Engineer: How does a binder grip a helical surface where acidic side chains surround exposed phenylalanines? Charges lose water on binding and need partners, while aromatic rings need cover. The target is a DUF6966 domain-containing protein from Candidatus Berkiella cookevillensis, and the binder is a nanobody, numbered sequentially.

The target sequence: MCKRRKVTQSEEMIKIIKEIMILIEYDYIGKENRYYKYFEIVLERLNKPHDLKKMVKELRGLFGGMGTFNDFLLHKDLVTLLIEENDRLEEQKENLFSLCEEILGSDFK

The starting nanobody: QVQLVESGGGLVQAEGSLRLSCLVSGDTSNVKSMGWYRQAPGKQREFVARISSTGRTRYADSVRGRFTISKDNSKKTLYLQMGSLQPEDTAVYYCRLFQNGIYWGQGTQVTVSS

Co-folded model of the target and the binder:
């Protein structure tokens, strides 16, 4: 048997979420950030038996308008944006959305 | 809502150049990034280039130095300048926009003959 195998959608989602959580740690609030704590819970669920499609349906709320994860930005302090880290965070938001669309298709919206 | 229409594809000889355009219409007040992806026959769609709202660019390793992404906000148009084209660049090229979700254009065929 080959030891190397295809990455599952759940494993890909875990990778993206871990990268998002690392980026959130740059924010001046750090691990106390509500999105860090939210993604910790999602990550725990992904590491146990789970219904991936049901979980992805729950993630739809991240990508709404004002007040959602989609408009969350990283700050060095109360007034200073972290430009490079936010650019990377936006890329990971896009990657997460794309994977969710792959999993649910038209139902993700 | 948001619509993307690509143009500028076609047939070109190896080492040639093409410029792709992507016209954006609809509500673009919260655009986070725009980019180009491509899909060759029998392959998965792959990343080519991305430009962020602040103008930072990223490229796939296979196109770095040969392709340039740019945008003209006044014309609501994203560009991909493709130089030193090779047969392996043959693909359908798709414009992609990210804001509250991901939006795709219909694609434009690029064929590079040897």
């Amino acid at each position: 048997m080959c030891k190397r195998r295809k990455v599952t959608q759940s494993e890909e989602m875990i990778k993206i979420i871990k990268e998002i959580m690392i980026l959130i740690e740059y924010d001046y609030i750090g691990k106390e950030n509500r999105y860090y704590k939210y993604f910790e819970i999602v990550l725990e669920r992904l590491n146990k038996p789970h219904d991936l499609k049901k979980m992805v349906k729950e993630l739809r709320g991240l990508f709404g308008g004002m007040g959602t994860f989609n408009d969350f930005l990283l700050h060095k302090d109360l007034v200073t944006l972290l430009i490079e880290e936010n650019d990377r965070l936006e890329e990971q938001k896009e990657n997460l959305f794309s994977l969710c669309e792959e999993i649910l298709g038209s139902d993700f919206k | 809502q948001v619509q993307l229409v690509e143009s500028g594809g076609g047939l070109v000889q190896a080492e040639g150049s093409l410029r792709l355009s992507c016209l954006v219409s609809g509500d673009t007040s919260n655009v986070k990034s725009m980019g180009w992806y491509r899909q060759a026959p029998g392959k998965q769609r792959e990343f080519v280039a991305r430009i962020s709202s602040t103008g930072r660019t990223r490229y796939a390793d296979s196109v770095r130095g040969r392709f340039t992404i740019s945008k003209d906000n006044s014309k609501k148009t994203l560009y991909l300048q493709m130089g030193s084209l090779q047969p392996e660049d043959t693909a359908v090229y798709y414009c992609r926009l990210f804001q509250n979700g991901i939006y795709w254009g219909q694609g434009t065929q690029v064929t590079v003959s040897s």

Analyst: Every structure and binding effect here is predicted, and none is measured. Each candidate mutates the reference, the best nanobody so far, and is compared with it.

Engineer: Take S to N at position 33 in CDR1, with N to Y at position 100 in CDR3. S33 hydrogen-bonds to target E94, and N100 grazes target F63, G64, N70 and F97. Is binding preserved, improved or reduced?

Analyst: Greatly reduced, by prediction, with no reliable pose. Either larger side chain might crowd the interface.

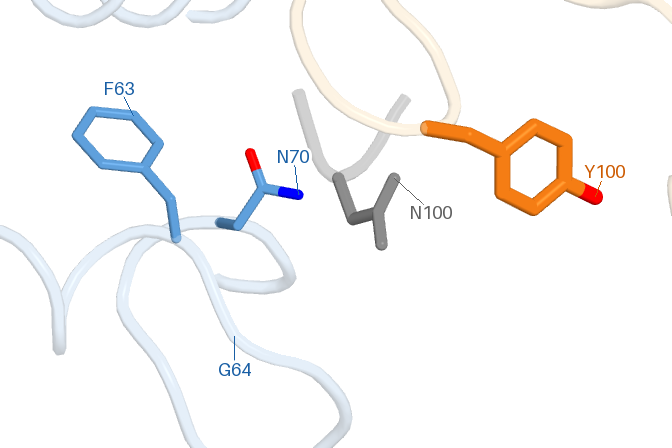
Mutation N100Y overlaid on the reference pose near target F63, G64 and N70, with the old side chain gray, the new orange and target residues blue. Only one of the repeated predictions is pictured each time, with dashes for its possible hydrogen bonds; the text counts only contacts that most of the models share.

Engineer: Say what F to H at position 98 and G to R at position 101 do. In CDR3, F98 rests against target K93, E94 and F97, while G101 brushes target F97.

Analyst: They loosen the predicted interaction sharply, leaving no dependable pose. Histidine may be too polar for this patch, or arginine too bulky.

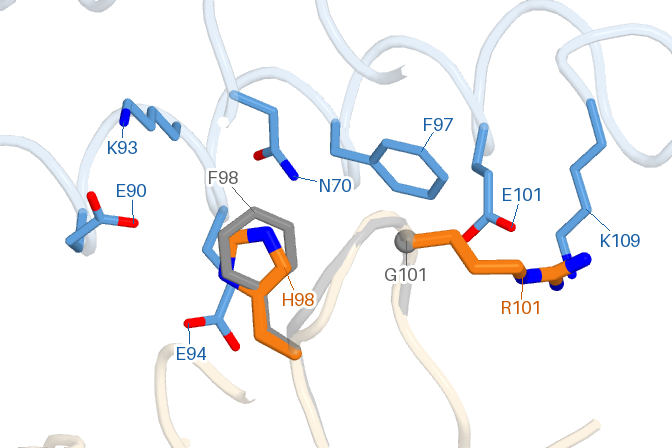
F98H and G101R overlaid on the reference pose near target K93, E94 and F97.

Engineer: Do R to S at position 56 and R to E at position 58 make a weaker binder? In CDR2, R56 lies against target D87, and R58 forms a salt bridge with target E91.

Analyst: Yes, a far weaker one is predicted, and its placement is uncertain. Two positive charges go, and a new carboxylate would probably repel target E91.

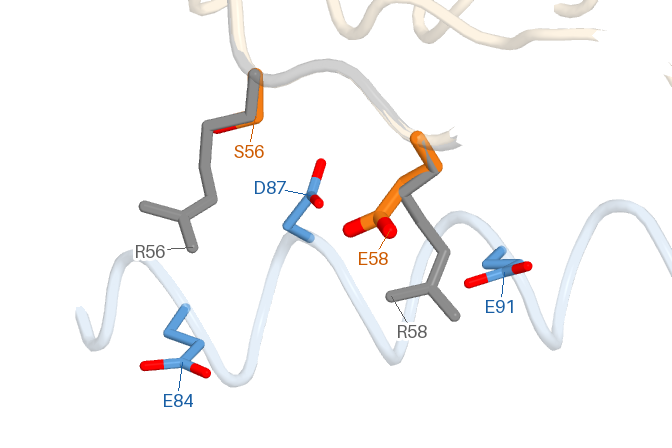
R56S and R58E overlaid on the reference pose near target E84, D87 and E91.

Engineer: What verdict would you give F to W at position 98, the ring lying against target K93, E94 and F97?

Analyst: Favourable; predicted binding goes up, and this becomes the reference. W98 keeps those contacts, reaches target F63 and hydrogen-bonds to target E90. The indole's broader face and NH donor plausibly suit this mixed aromatic and acidic patch. Binder K32 also gains a hydrogen bond to target N70, and binder R50 a salt bridge to target E91.

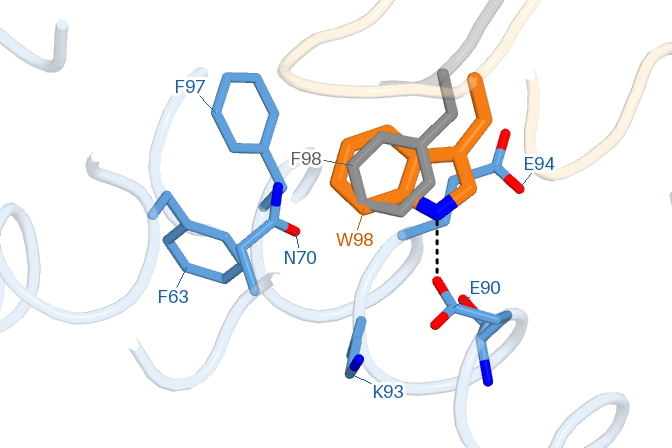
F98W among target F63, E90, K93, E94 and F97.

Engineer: How does binding fare with T to W at position 54 and W to F at position 98? T54 in CDR2 touches target I83 and hydrogen-bonds to target D87, while W98 makes the contacts just described.

Analyst: It is predicted to be roughly preserved, so the reference stays. W54 spreads across target I83, N86, D87 and E90 without the hydrogen bond. F98 gives up target F63 and E90, and binder K32 loses a bond to target N70. Added packing may offset these losses.

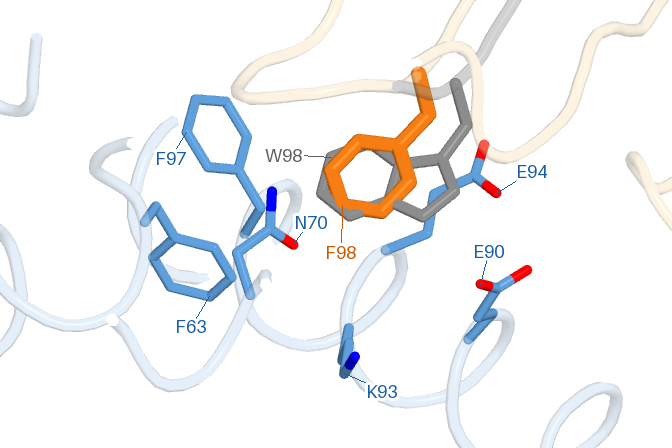
W98F beside target F63, E90, K93, E94 and F97.

Engineer: What does R to G at position 96 do? This CDR3 arginine leans on target E94 and forms a salt bridge with it.

Analyst: It loosens the modelled interaction drastically, and no convincing pose emerges. Glycine removes both charge and packing, and may also make the base of the loop too flexible.

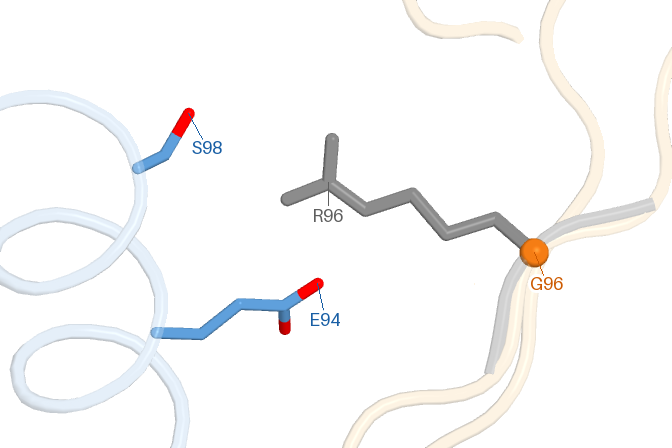
R96G overlaid on the reference pose near target E94 and S98.

Engineer: Is the binder weaker with S to G at position 33 and I to A at position 102? S33 now only skims target E94, while I102 in CDR3 covers target E94, F97 and S98.

Analyst: Yes, it is predicted to be weaker, and it docks differently. G33 has no lasting contact, and A102 just grazes target D87. Lost hydrophobic cover could explain this, though the glycine may contribute.

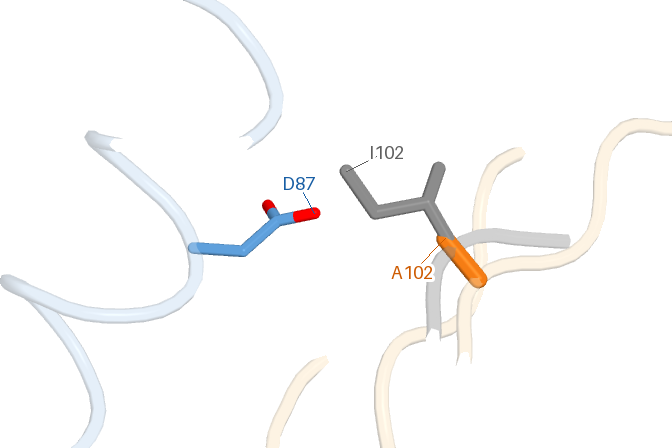
I102A near target D87, with the old binder overlaid on the new pose.

Engineer: Your verdict on R to S at position 56 alone? R56 currently lies against target E84 and D87, forming a salt bridge with the latter.

Analyst: Neutral; predicted binding is essentially flat, and the reference stays. S56 hydrogen-bonds to target D87, which apparently suffices. That casts suspicion on the glutamate at binder position 58 in the earlier pair.

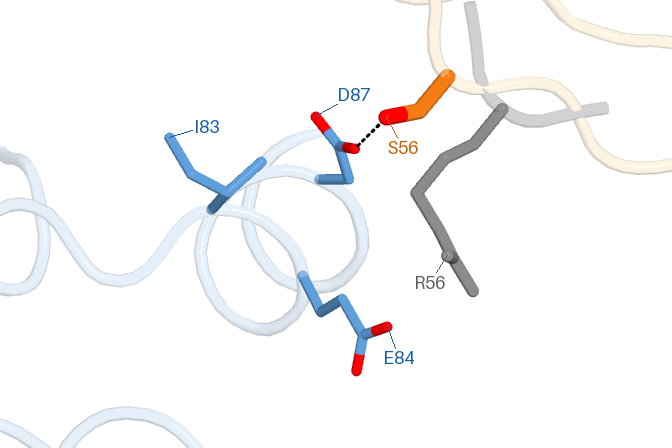
R56S beside target I83, E84 and D87.

Engineer: Consider R to K at position 96 with Q to M at position 99. R96 pairs with target E94, and Q99 in CDR3 lightly touches target N70. Does binding hold, improve or fall?

Analyst: It is predicted to improve, giving a new reference. K96 keeps the packing and salt bridge, and M99 still only brushes target N70. These contacts do not explain the gain, and neither mutation can claim it alone.

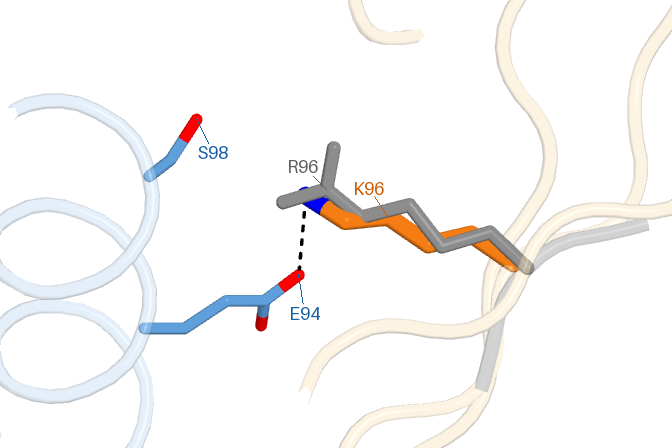
R96K near target E94 and S98.

Engineer: Say what R to E at position 50 and S to H at position 52 do. In CDR2, R50 bridges target E91 and E94, and S52 sits against target D87, hydrogen-bonding to it.

Analyst: They loosen the computed interaction severely, with no trustworthy pose. A carboxylate facing two glutamates should be repelled, and histidine may not fit where serine does.

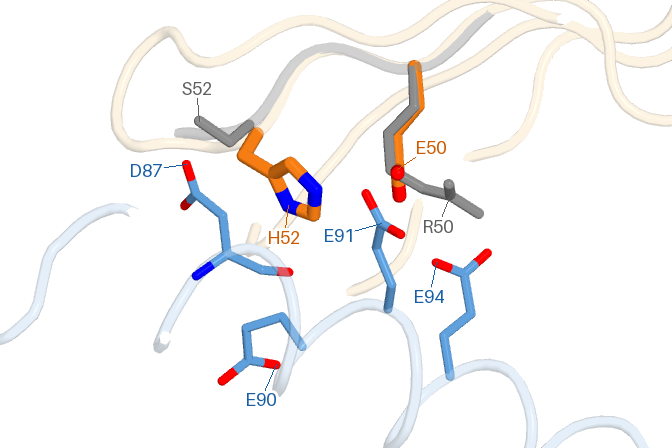
R50E and S52H overlaid on the reference pose near target D87, E91 and E94.

Engineer: Do R to N at position 56 and G to S at position 101 weaken binding? R56 has salt bridges to target E84 and D87, and G101 skims target F97.

Analyst: No, predicted binding is about equivalent, so neither is kept. N56 hydrogen-bonds to both acids, and S101 settles against target F97. Neutral donors again seem adequate at position 56.

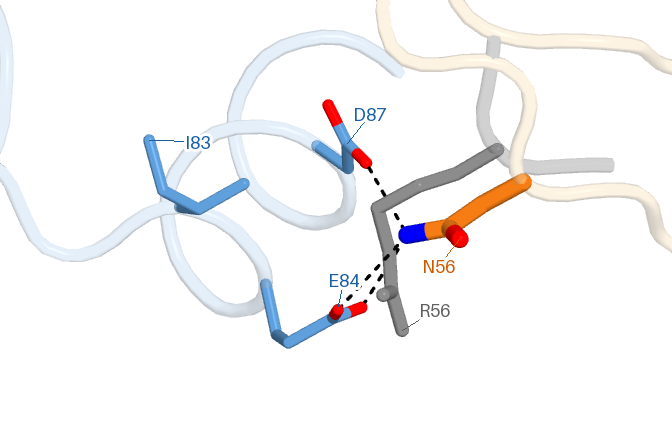
R56N beside target I83, E84 and D87.

Engineer: How would you judge G to S at position 101 alone, given that glycine's faint contact with target F97?

Analyst: Neutral; computed binding hardly moves, and the reference stays. Serine rests against target F97, so a small side chain seems to fit without adding much.

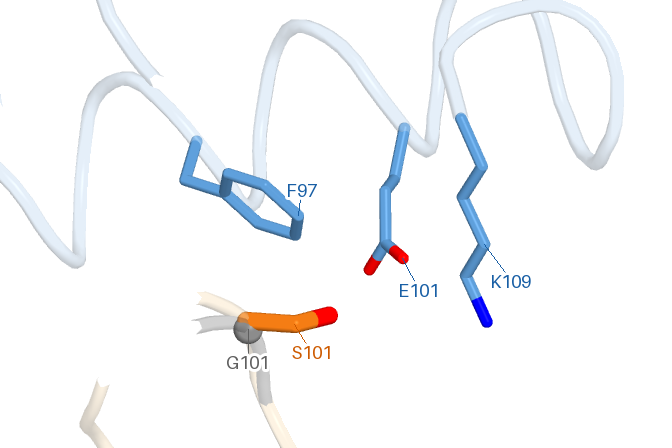
G101S near target F97, E101 and K109.

Engineer: What happens to binding with S to Y at position 52 and W to F at position 98? S52 hydrogen-bonds to target D87, while W98 touches target F63, K93, E94 and F97 and bonds to target E90.

Analyst: It is heavily reduced in the prediction, with no credible pose. Earlier designs dock with F98, so tyrosine crowding target D87 is the likelier cause, though losing the indole may add to it.

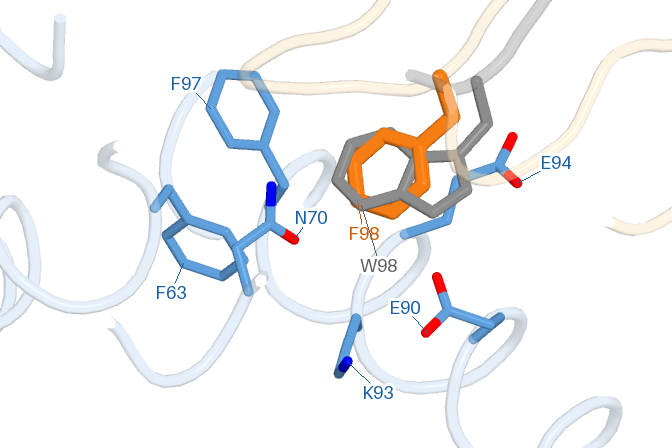
W98F with target F63, E90, K93, E94 and F97.

Engineer: Say what R to Y at position 50 and S to A at position 52 do. They replace the salt bridges to target E91 and E94 and the hydroxyl bonded to target D87.

Analyst: They loosen the predicted interaction greatly, and docking becomes unreliable. Tyrosine has no positive charge and alanine no hydroxyl, so these acids may lose water without gaining adequate partners.

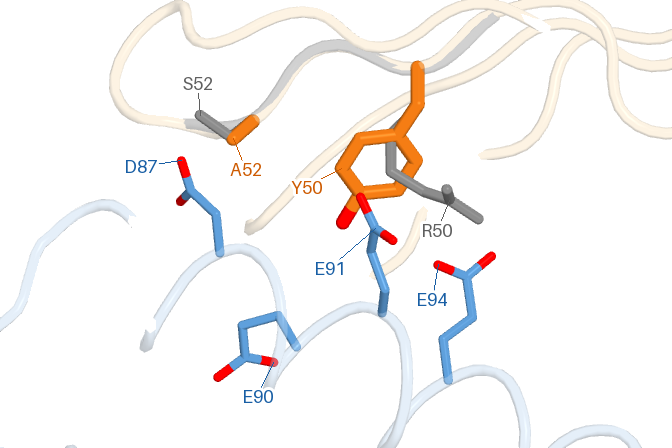
R50Y and S52A overlaid on the reference pose near target D87, E91 and E94.

Engineer: Does W to Q at position 98 make a weaker binder? The indole covers target F63, K93, E94 and F97 and bonds to target E90.

Analyst: Yes, much weaker by prediction, with no settled pose. Glutamine can still donate a hydrogen bond, which suggests that the large hydrophobic ring matters more.

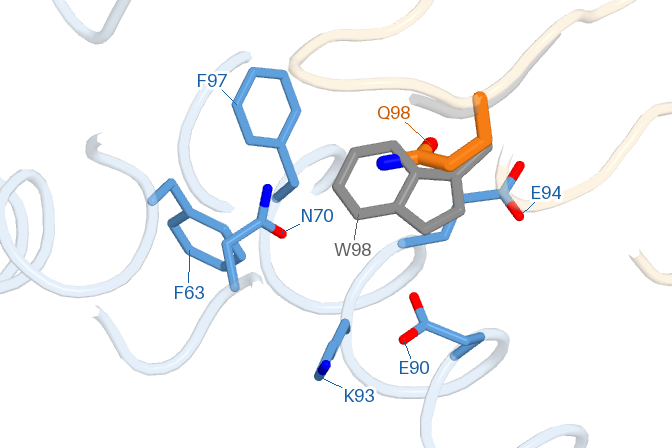
W98Q overlaid on the reference pose near target F63, E90, K93, E94 and F97.

Engineer: What is the verdict on S to R at position 33 with R to Q at position 58? S33 grazes target E94, and R58 forms a salt bridge with target E91.

Analyst: Strongly unfavourable; predicted binding drops, and the pose is unresolved. Arginine may be too large at position 33, or glutamine a poor substitute for the charge at 58.

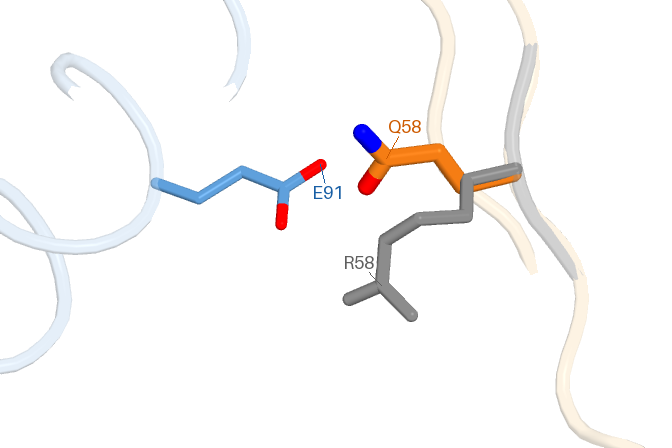
R58Q overlaid on the reference pose near target E91.

Engineer: Take V to W at position 31 and R to N at position 56. V31 in CDR1 has no stable target contact, and R56 bridges target E84 and D87. Is binding preserved, improved or reduced?

Analyst: Improved, in the prediction, and both pass into the reference. N56 hydrogen-bonds to target D87, while W31 makes no consistent contact. An earlier candidate with N56 is neutral, so W31 might help indirectly by shaping its loop, but the contacts leave the gain unexplained.

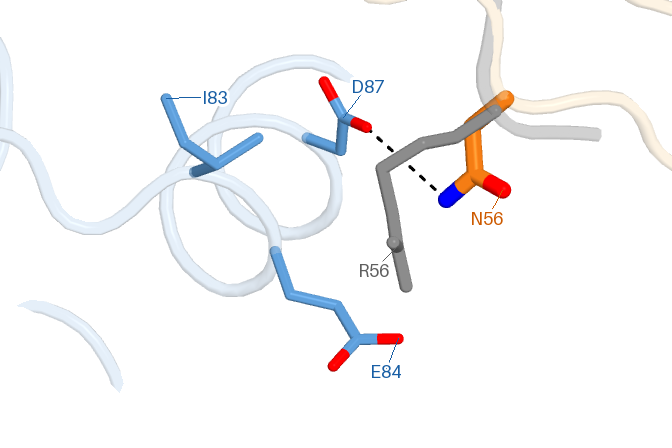
R56N beside target I83, E84 and D87.

Engineer: What do R to K at position 50 and T to S at position 54 do? R50 now pairs with target E91, while T54 touches target I83 and hydrogen-bonds to target D87.

Analyst: They tighten the modelled interaction, and the reference takes both. K50 bridges target E91 and E94, and S54 keeps the D87 bond but loses the I83 contact. Lysine may sit better between the acids, although its share cannot be separated from serine's.

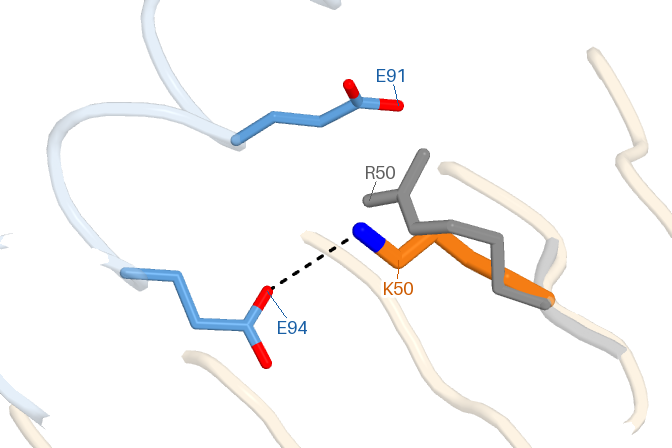
R50K near target E91 and E94.

Engineer: Is binding weaker with K to R at position 32 and K to H at position 96? K32 in CDR1 hydrogen-bonds to the backbone and side chain of target N70 and pairs with target E90, close to the like-charged target K93. K96 pairs with target E94.

Analyst: Yes, predicted binding is far weaker, so the reference stays. R32 loses the side-chain bond to target N70 but keeps its other contacts. H96 only hydrogen-bonds to target E94, while binder N56 gains a bond to target E84. Histidine is mostly uncharged at neutral pH, so the lost salt bridge is a plausible cause, though R32 may contribute.

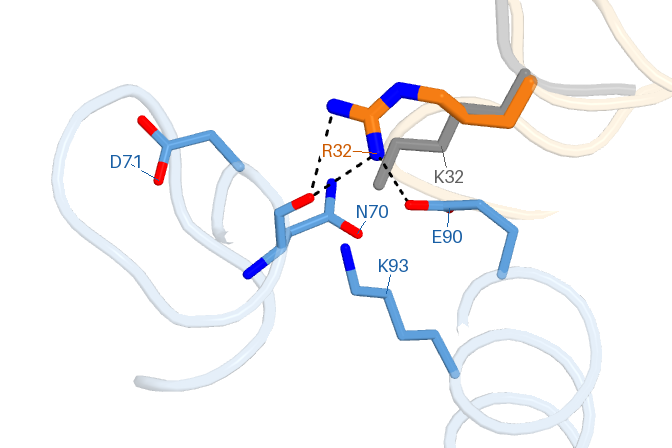
K32R near target N70, D71, E90 and K93.

Engineer: Which design is best overall, and what does this target want?

Analyst: The best carries W31, K50, S54, N56, K96, W98 and M99. It is predicted to bind far better than the starting nanobody, with a confidently modelled interface.

Its sequence: QVQLVESGGGLVQAEGSLRLSCLVSGDTSNWKSMGWYRQAPGKQREFVAKISSSGNTRYADSVRGRFTISKDNSKKTLYLQMGSLQPEDTAVYYCKLWMNGIYWGQGTQVTVSS

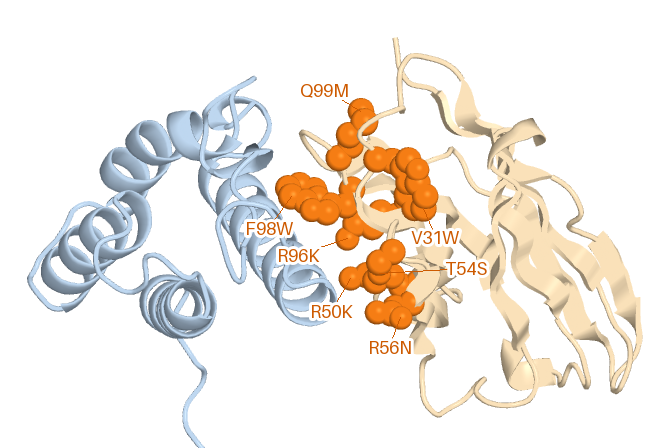
The whole final complex, with the target pale blue, the binder pale orange and side chains that differ from the start as orange spheres.

Analyst: The predictions favor positive charges facing the acids: binder K32 at target E90, K50 between target E91 and E94, R58 at target E91, and K96 at target E94. Around target D87 they favor small hydrogen-bond donors at binder positions 52, 54 and 56, and 56 needs no charge. They favor tryptophan at binder position 98, covering target F63 and F97 and bonding to target E90, with binder I102 packed alongside. Binder K32 and the backbone of M99 hold target N70.

They argue against removing the charge at binder position 96 or putting a polar side chain in place of the ring at 98. On the less certain evidence of paired mutations, they also discourage acidic or neutral residues at 50 and 58, larger side chains at 33 and 52, and trimming 102.